Student: The target is an HTH AraC/XylS-type domain-containing protein from Actinomycetes, possibly just one domain of it: MLAAALHTSESTLFGRFKQATSMTPMQYLKRLRLGEARHRMVILGESAAQAARTVGYRSASHFSRDYRAVYGAPPATDATRSRTHLRQMAPALTDSGGDQPTSP

The starting design is a 75-residue minibinder: PSEDERQMEELREYARRASKREVRRLVERRAERGARTDEEKREYKKALRLVLELARVMKRSDRARRGEPEEEDED

A model of the two together, with the target as the first chain:
Amino acid sequence: MLAAALHTSESTLFGRFKQATSMTPMQYLKRLRLGEARHRMVILGESAAQAARTVGYRSASHFSRDYRAVYGAPPATDATRSRTHLRQMAPALTDSGGDQPTSP
Amino acid sequence: PSEDERQMEELREYARRASKREVRRLVERRAERGARTDEEKREYKKALRLVLELARVMKRSDRARRGEPEEEDED
Repeated sequence: MLAAALHTSESTLFGRFKQATSMTPMQYLKRLRLGEARHRMVILGESAAQAARTVGYRSASHFSRDYRAVYGAPPATDATRSRTHLRQMAPALTDSGGDQPTSP
Repeated sequence: PSEDERQMEELREYARRASKREVRRLVERRAERGARTDEEKREYKKALRLVLELARVMKRSDRARRGEPEEEDED
């Protein structure tokens, strides 16, 4: 009875979120967590394992899978490409050192 | 269940565990890094408000279903 009214409210907000952002709230939150991890790897020089743990992933494999789904490449590969790209733009845009992964 | 229903349940579980401050920080960092125009910044703020409101509604709904007392809303 009252739960049905609350569920309708939840569904309405869920739909509004999708309309406003073009993604579900969970997709959005996942992108936020992965974006923070990417920042830590690219700017702050953290390893993929460190960044994954900090943003709440307990499995490196799960992190890698979700990361690839959002960014199109494995975390270490993307971090290396992104650091290289930032260096090409301007050194002042990068405050941290980084490693280049050896794999694609 | 539909993909939307699955995502709603997953969000409900996240809302039980996540603090409003943690979510706000993530959104703000995303906006700082990704929003280049005033319009993009407004979009991130709108998304933040919607996510926080949805989480609040879900927490209230979850407590009501379990018969637990309501807690004071922080926001």

Where do they meet?

Tutor: Three binder helices cover a mostly helical site. The target offers hydrophobic side chains, including Phe14, Phe17, Met26, Tyr28 and Leu32, alongside the acidic Glu10 and Glu36. Every structure and outcome here reflects a computed prediction of the interface, with nothing measured in a lab.

Student: What happens with Arg29→Glu and Tyr44→Phe in the binder?

Tutor: Predicted affinity decreases, and the candidate has no reliable placement. Arg29 normally forms a salt bridge with target Glu36, which a glutamate would probably repel. Tyr44 only grazes target Tyr28, but its substitution may also contribute.

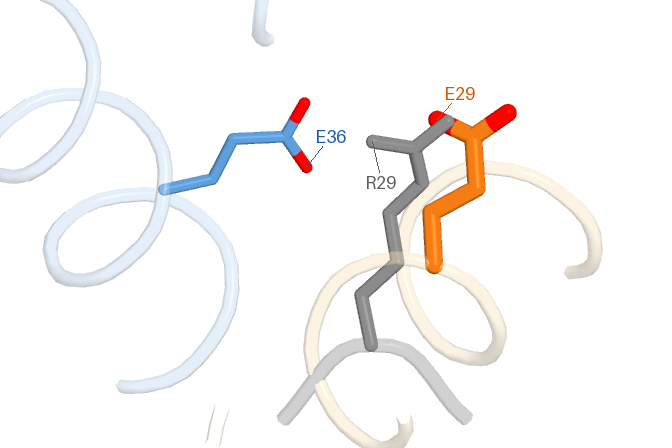
Binder Arg29→Glu beside target Glu36, with the old side chain gray, the new one orange and target residues blue. Each close-up shows one of several predicted models, with close polar atoms joined by dashes; the text goes by what most predictions agree on, which may be fewer bonds.

Student: And Arg12→Met with Arg29→Lys?

Tutor: This also decreases predicted affinity, leaving the pose uncertain. The original arginines pair with target Glu10 and Glu36, respectively. Methionine cannot form a salt bridge, while lysine keeps the charge with less reach, so either could be responsible.

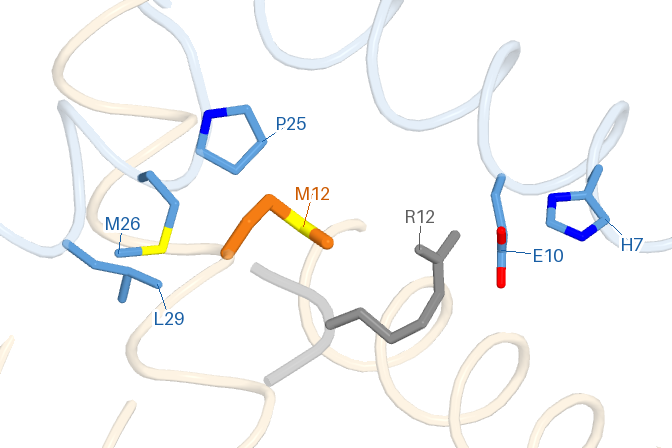
Arg12→Met, overlaid on the earlier pose, with target His7, Glu10, Pro25, Met26 and Leu29.

Student: How about Leu11→Ser with Arg65→Glu?

Tutor: Predicted affinity decreases, with no dependable pose, so the starting design stays. Leu11 rests against target Pro25 and Met26, which a small polar serine would cover poorly. Arg65 just brushes target Glu10, where a second acid might be unwelcome.

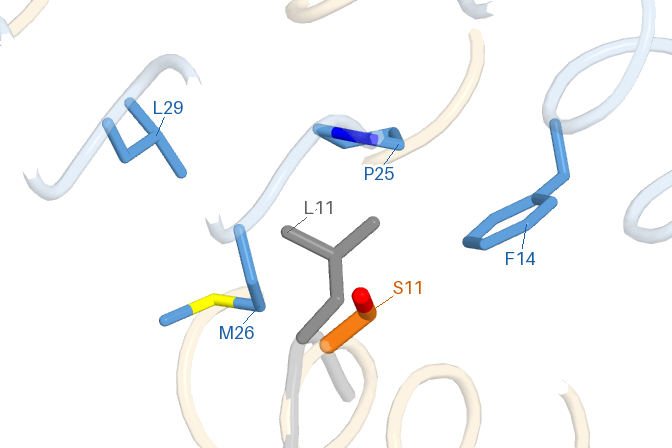
Leu11→Ser, overlaid on the earlier pose, with target Phe14, Pro25, Met26 and Leu29.

Student: What do Glu10→Lys and Val27→Phe do?

Tutor: Predicted affinity increases greatly, and both carry forward in the best design so far. On binder helix 2, Val27 touches target Leu32, whereas phenylalanine also reaches target Tyr28. Binder position 10 largely gives up its contact with target Met26. Elsewhere, binder Tyr44, Ala47 and Leu50 gain packing against target Tyr28, Phe17 and Arg16, respectively, while binder Leu54 loses target Pro25. The ring plausibly fills a hydrophobic space, though this pair cannot separate the credit.

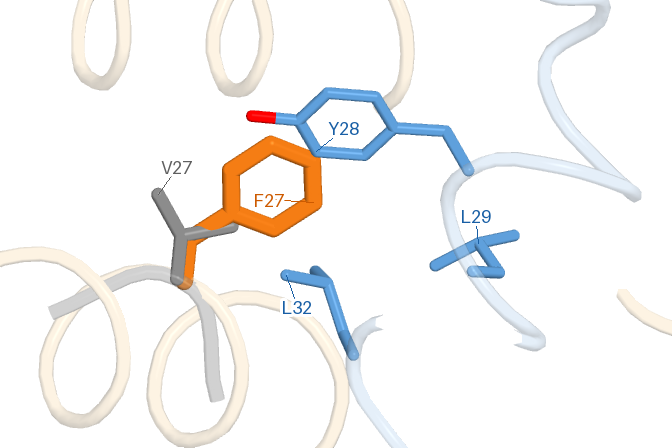
Val27→Phe with target Tyr28, Leu29 and Leu32.

Student: From there, what about Arg29→Tyr and Leu54→Trp?

Tutor: Predicted affinity decreases sharply, and no clear pose emerges. Tyrosine lacks the charge to pair with target Glu36. Leu54 sits against target Glu10, Leu13 and Phe14, where tryptophan may be too bulky.

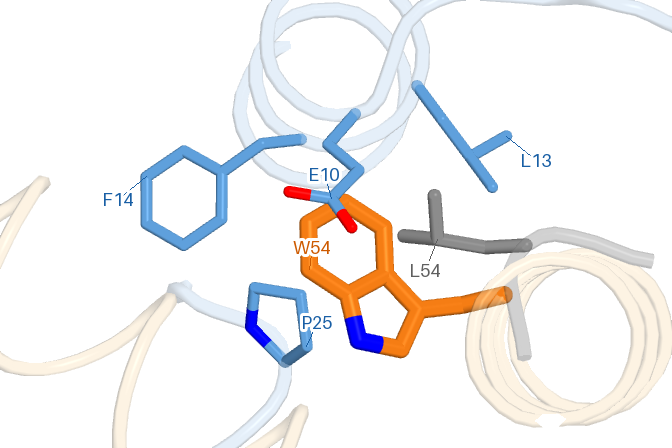
Leu54→Trp with target Glu10, Leu13, Phe14 and Pro25.

Student: And Arg30→Ala alone?

Tutor: It increases predicted affinity and joins the best design so far. Alanine keeps arginine's contact with target Leu32. Binder Phe27 now also reaches target Leu29, although binder Tyr44 loosens from target Tyr28. Removing a long, charged side chain may let the hydrophobic surfaces settle together.

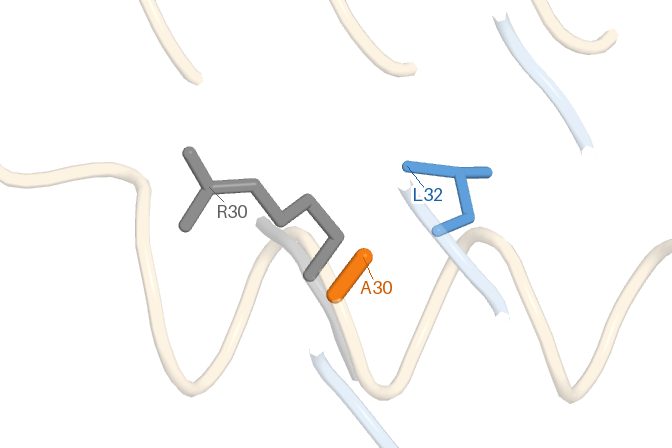
Arg30→Ala beside target Leu32.

Student: How does Lys46→Phe fare?

Tutor: There is a large decrease in predicted affinity. Lys46, on helix 3, lies against target Ala20, and with phenylalanine the binder cannot be placed reliably. A rigid ring may fit worse than a flexible chain, but that contact hardly explains so large an effect.

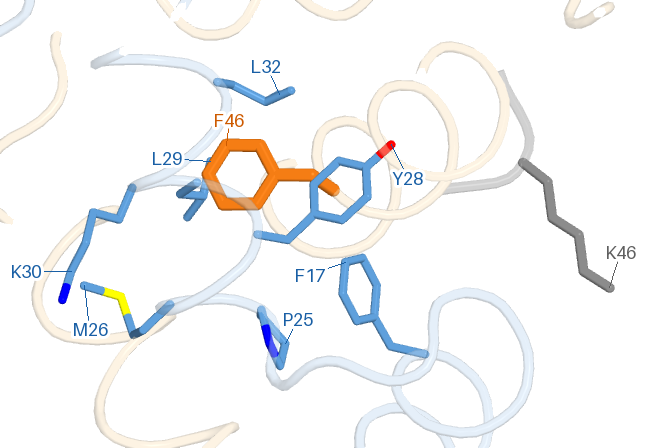
Lys46→Phe, overlaid on the earlier pose, with target residues including Phe17, Tyr28, Leu29 and Leu32.

Student: What about Leu11→Ile?

Tutor: Predicted affinity is essentially unchanged, so leucine stays. Both isomers cover target Pro25 and Met26, suggesting that this helix 1 position accepts either hydrophobic shape.

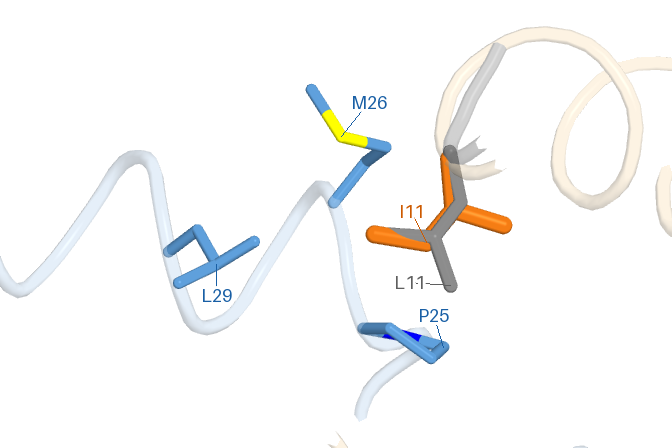
Leu11→Ile with target Pro25, Met26 and Leu29.

Student: And Arg65→Leu?

Tutor: Predicted affinity holds about level, and arginine remains. Neither side chain makes a lasting contact with the target, which probably explains the indifference.

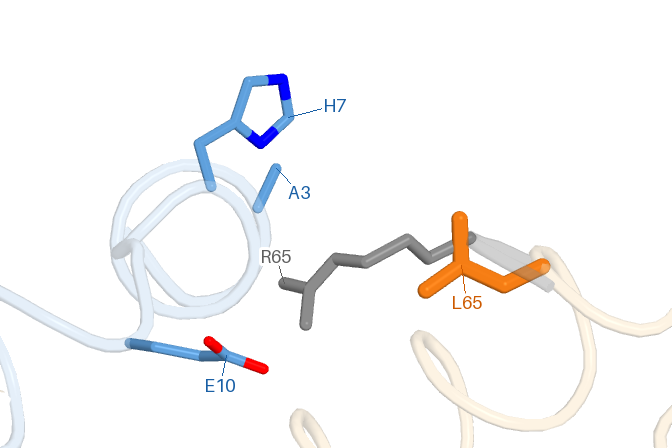
Arg65→Leu with target Ala3, His7 and Glu10.

Student: What comes of Leu26→Ala with Met58→Ser?

Tutor: Predicted affinity decreases steeply, and the pose is unresolved. Leu26 meets target Leu32 and Arg33, while Met58 lies along target Glu10. Shortening both presumably removes packing in separate parts of the site, in unknown proportions.

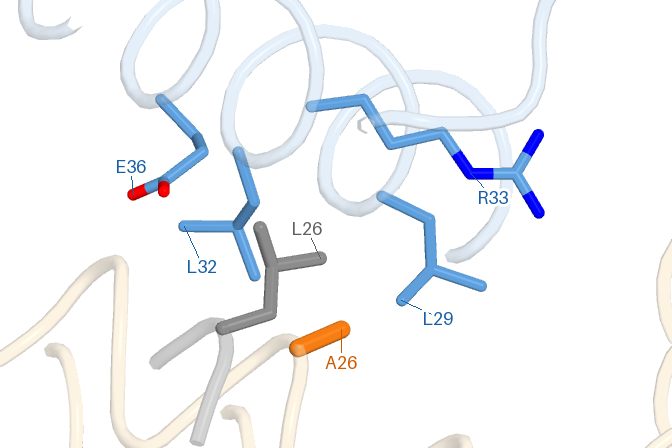
Leu26→Ala with target Leu29, Leu32, Arg33 and Glu36.

Student: And Phe27→Leu with Val51→Ile?

Tutor: Together they greatly decrease predicted affinity. Leu27 keeps target Tyr28 and Leu32 but loses Leu29. Ile51 retains target Phe17 and picks up that same Leu29, while binder Lys46 leaves target Ala20. Reaching target Leu29 from helix 3 apparently does not replace the ring, though either substitution could be costly.

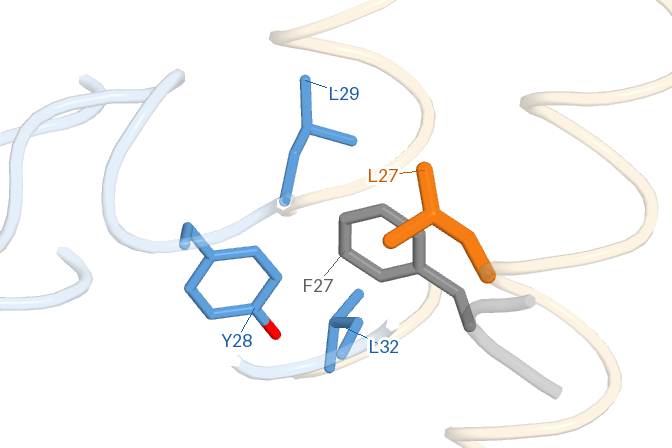
Phe27→Leu with target Tyr28, Leu29 and Leu32.

Student: What happens with Val51→Thr and Ser61→Arg?

Tutor: Predicted affinity stays about the same, and neither is kept. Threonine mostly loses valine's contact with target Phe17. Arg61 touches target Leu6, as serine does, and adds a hydrogen bond to target His7 and a salt bridge to target Glu10. Meanwhile, binder Arg60 loses target Leu6. The gains and losses may cancel.

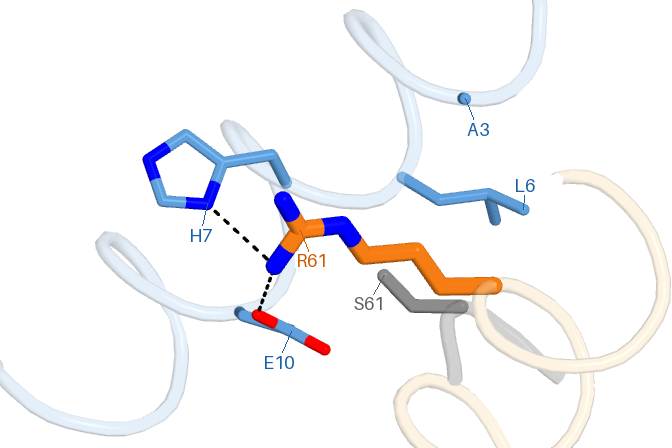
Ser61→Arg with target Ala3, Leu6, His7 and Glu10.

Student: How about the binder's Arg33→Gln and Arg60→Asn?

Tutor: A large decrease in predicted affinity follows. Gln33 still touches target His39 but loses the packing and salt bridge with target Glu36. Asn60 lets go of target Leu6, as do binder Val57 and Ser61, and binder Lys46 loses target Ala20. Both ends of the interface seem to loosen.

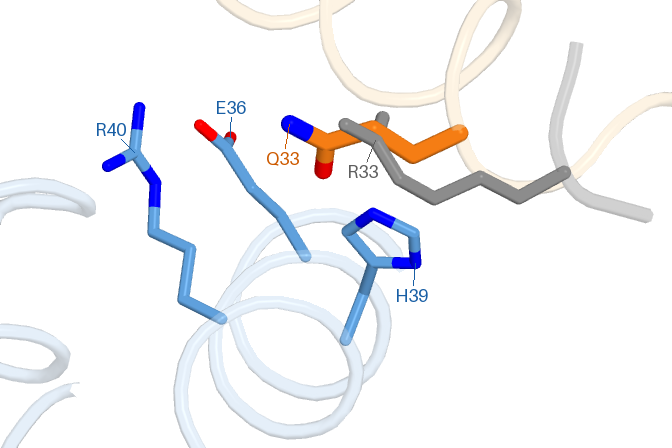
Binder Arg33→Gln with target Glu36, His39 and Arg40.

Student: What does Phe27→Leu do by itself?

Tutor: Predicted affinity decreases sharply, with no trustworthy pose. Phenylalanine spans target Tyr28, Leu29 and Leu32. Leucine is also hydrophobic, so this single substitution suggests that the ring's size and flat shape matter.

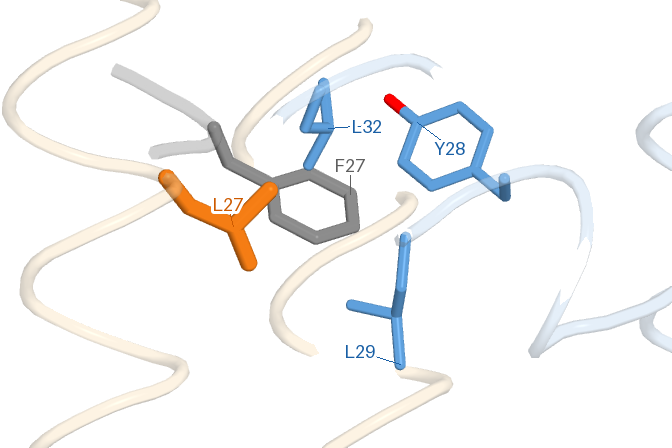
Phe27→Leu alone, with target Tyr28, Leu29 and Leu32.

Student: And Arg60→Glu?

Tutor: It greatly decreases predicted affinity. Arginine's contact with target Leu6 disappears, glutamate finds no stable partner, and the binder shifts. Binder Arg33 loses its salt bridge to target Glu36, and binder Lys46 and Val57 part from target Ala20 and Leu6. Arginine's length or charge may help position the whole binder.

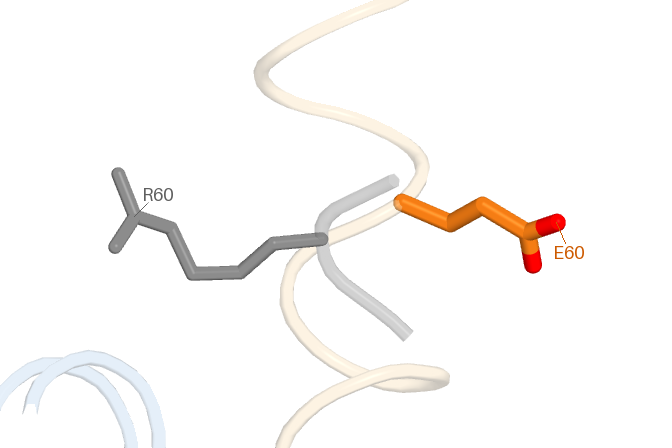
Arg60→Glu, with the old binder overlaid on the new pose and no target residue near enough to draw.

Student: How does Met58→Tyr compare?

Tutor: Predicted affinity decreases. Both residues lie against target Glu10, so the contacts do not explain the difference. Flexible methionine may simply fit better.

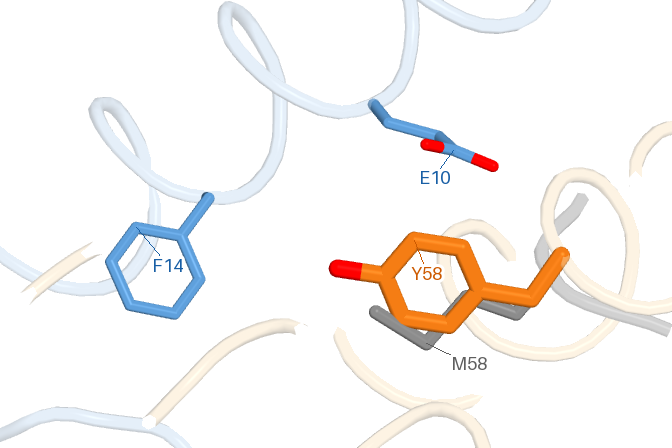
Met58→Tyr with target Glu10 and Phe14.

Student: What about Tyr44→Phe with Met58→Arg?

Tutor: Predicted affinity decreases by a wide margin, and the placement is uncertain. Tyr44 only skims target Tyr28 and Leu32, while Met58 rests on target Glu10. Arginine might seem a natural partner for that acid, but no benefit shows, and its effect cannot be separated from losing the tyrosine hydroxyl.

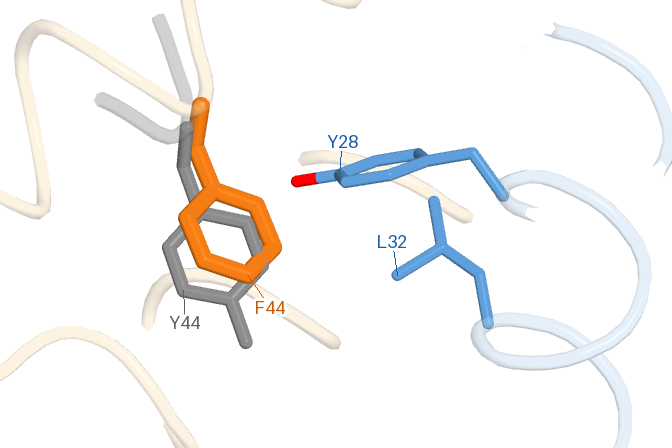
Tyr44→Phe with target Tyr28 and Leu32.

Student: And Val57→Leu with Ser61→Arg?

Tutor: There is no clear change in predicted affinity, so neither carries forward. Leu57 keeps target Glu10 and trades target Leu6 for Ser9. Position 61 exchanges its contact with target Leu6 for a salt bridge to target Glu10. Again, an extra charge pair comes with no net gain.

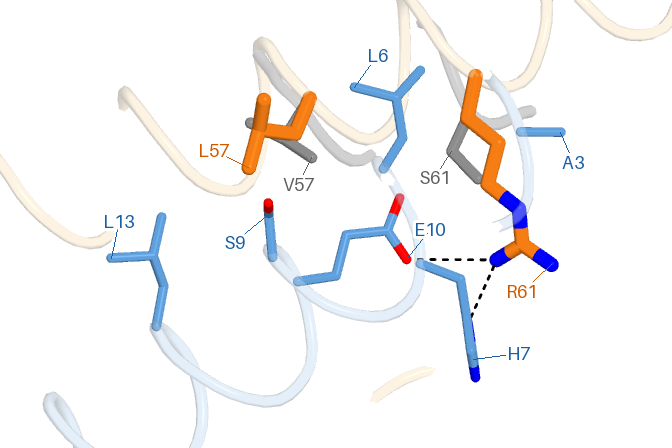
Val57→Leu and Ser61→Arg with target Ala3, Leu6, His7, Ser9, Glu10 and Leu13.

Student: Which design ranks highest overall?

Tutor: The one combining Glu10→Lys, Val27→Phe and Arg30→Ala has a confidently modelled interface and far higher predicted affinity than the start: PSEDERQMEKLREYARRASKREVRRLFERAAERGARTDEEKREYKKALRLVLELARVMKRSDRARRGEPEEEDED

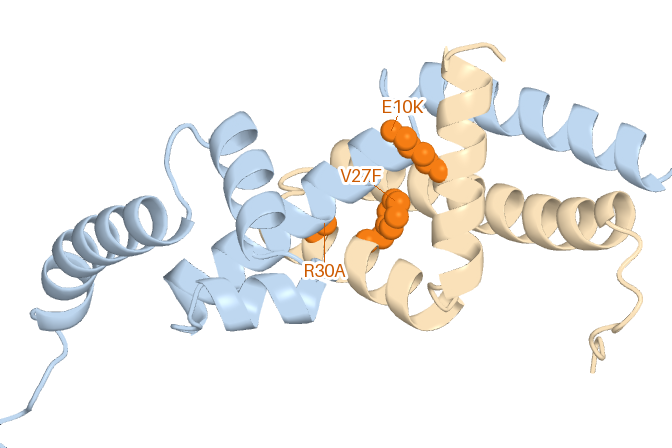
The final complex, with the target pale blue, the binder pale orange and the side chains that differ from the start as orange spheres.

Student: So what does this target want from a binder?

Tutor: On binder helix 2, the predictions favor aromatic Phe27 against target Tyr28, Leu29 and Leu32, with hydrophobic Leu26 and small Ala30 nearby. Binder Arg29 and Arg33 supply positive charge to target Glu36, although their importance is inferred only from paired substitutions.

On helix 1, they favor leucine or isoleucine at position 11, over target Pro25 and Met26. Binder Asp4 and Arg12 form salt bridges with target Lys18 and Glu10, and binder Gln7 hydrogen-bonds to target Thr24, though positions 4 and 7 are never varied.

On helix 3, binder Ala47, Leu50 and Val51 cover target Phe17, and binder Leu54 covers target Leu13 and Phe14. The predictions prefer long, flexible side chains at binder Lys46, Met58 and Arg60, while positions 61 and 65 appear more tolerant.

They disfavor leucine at binder position 27, phenylalanine at 46, tyrosine at 58 and glutamate at 60, along with combinations that strip away hydrophobic packing or the arginines facing the target's acids.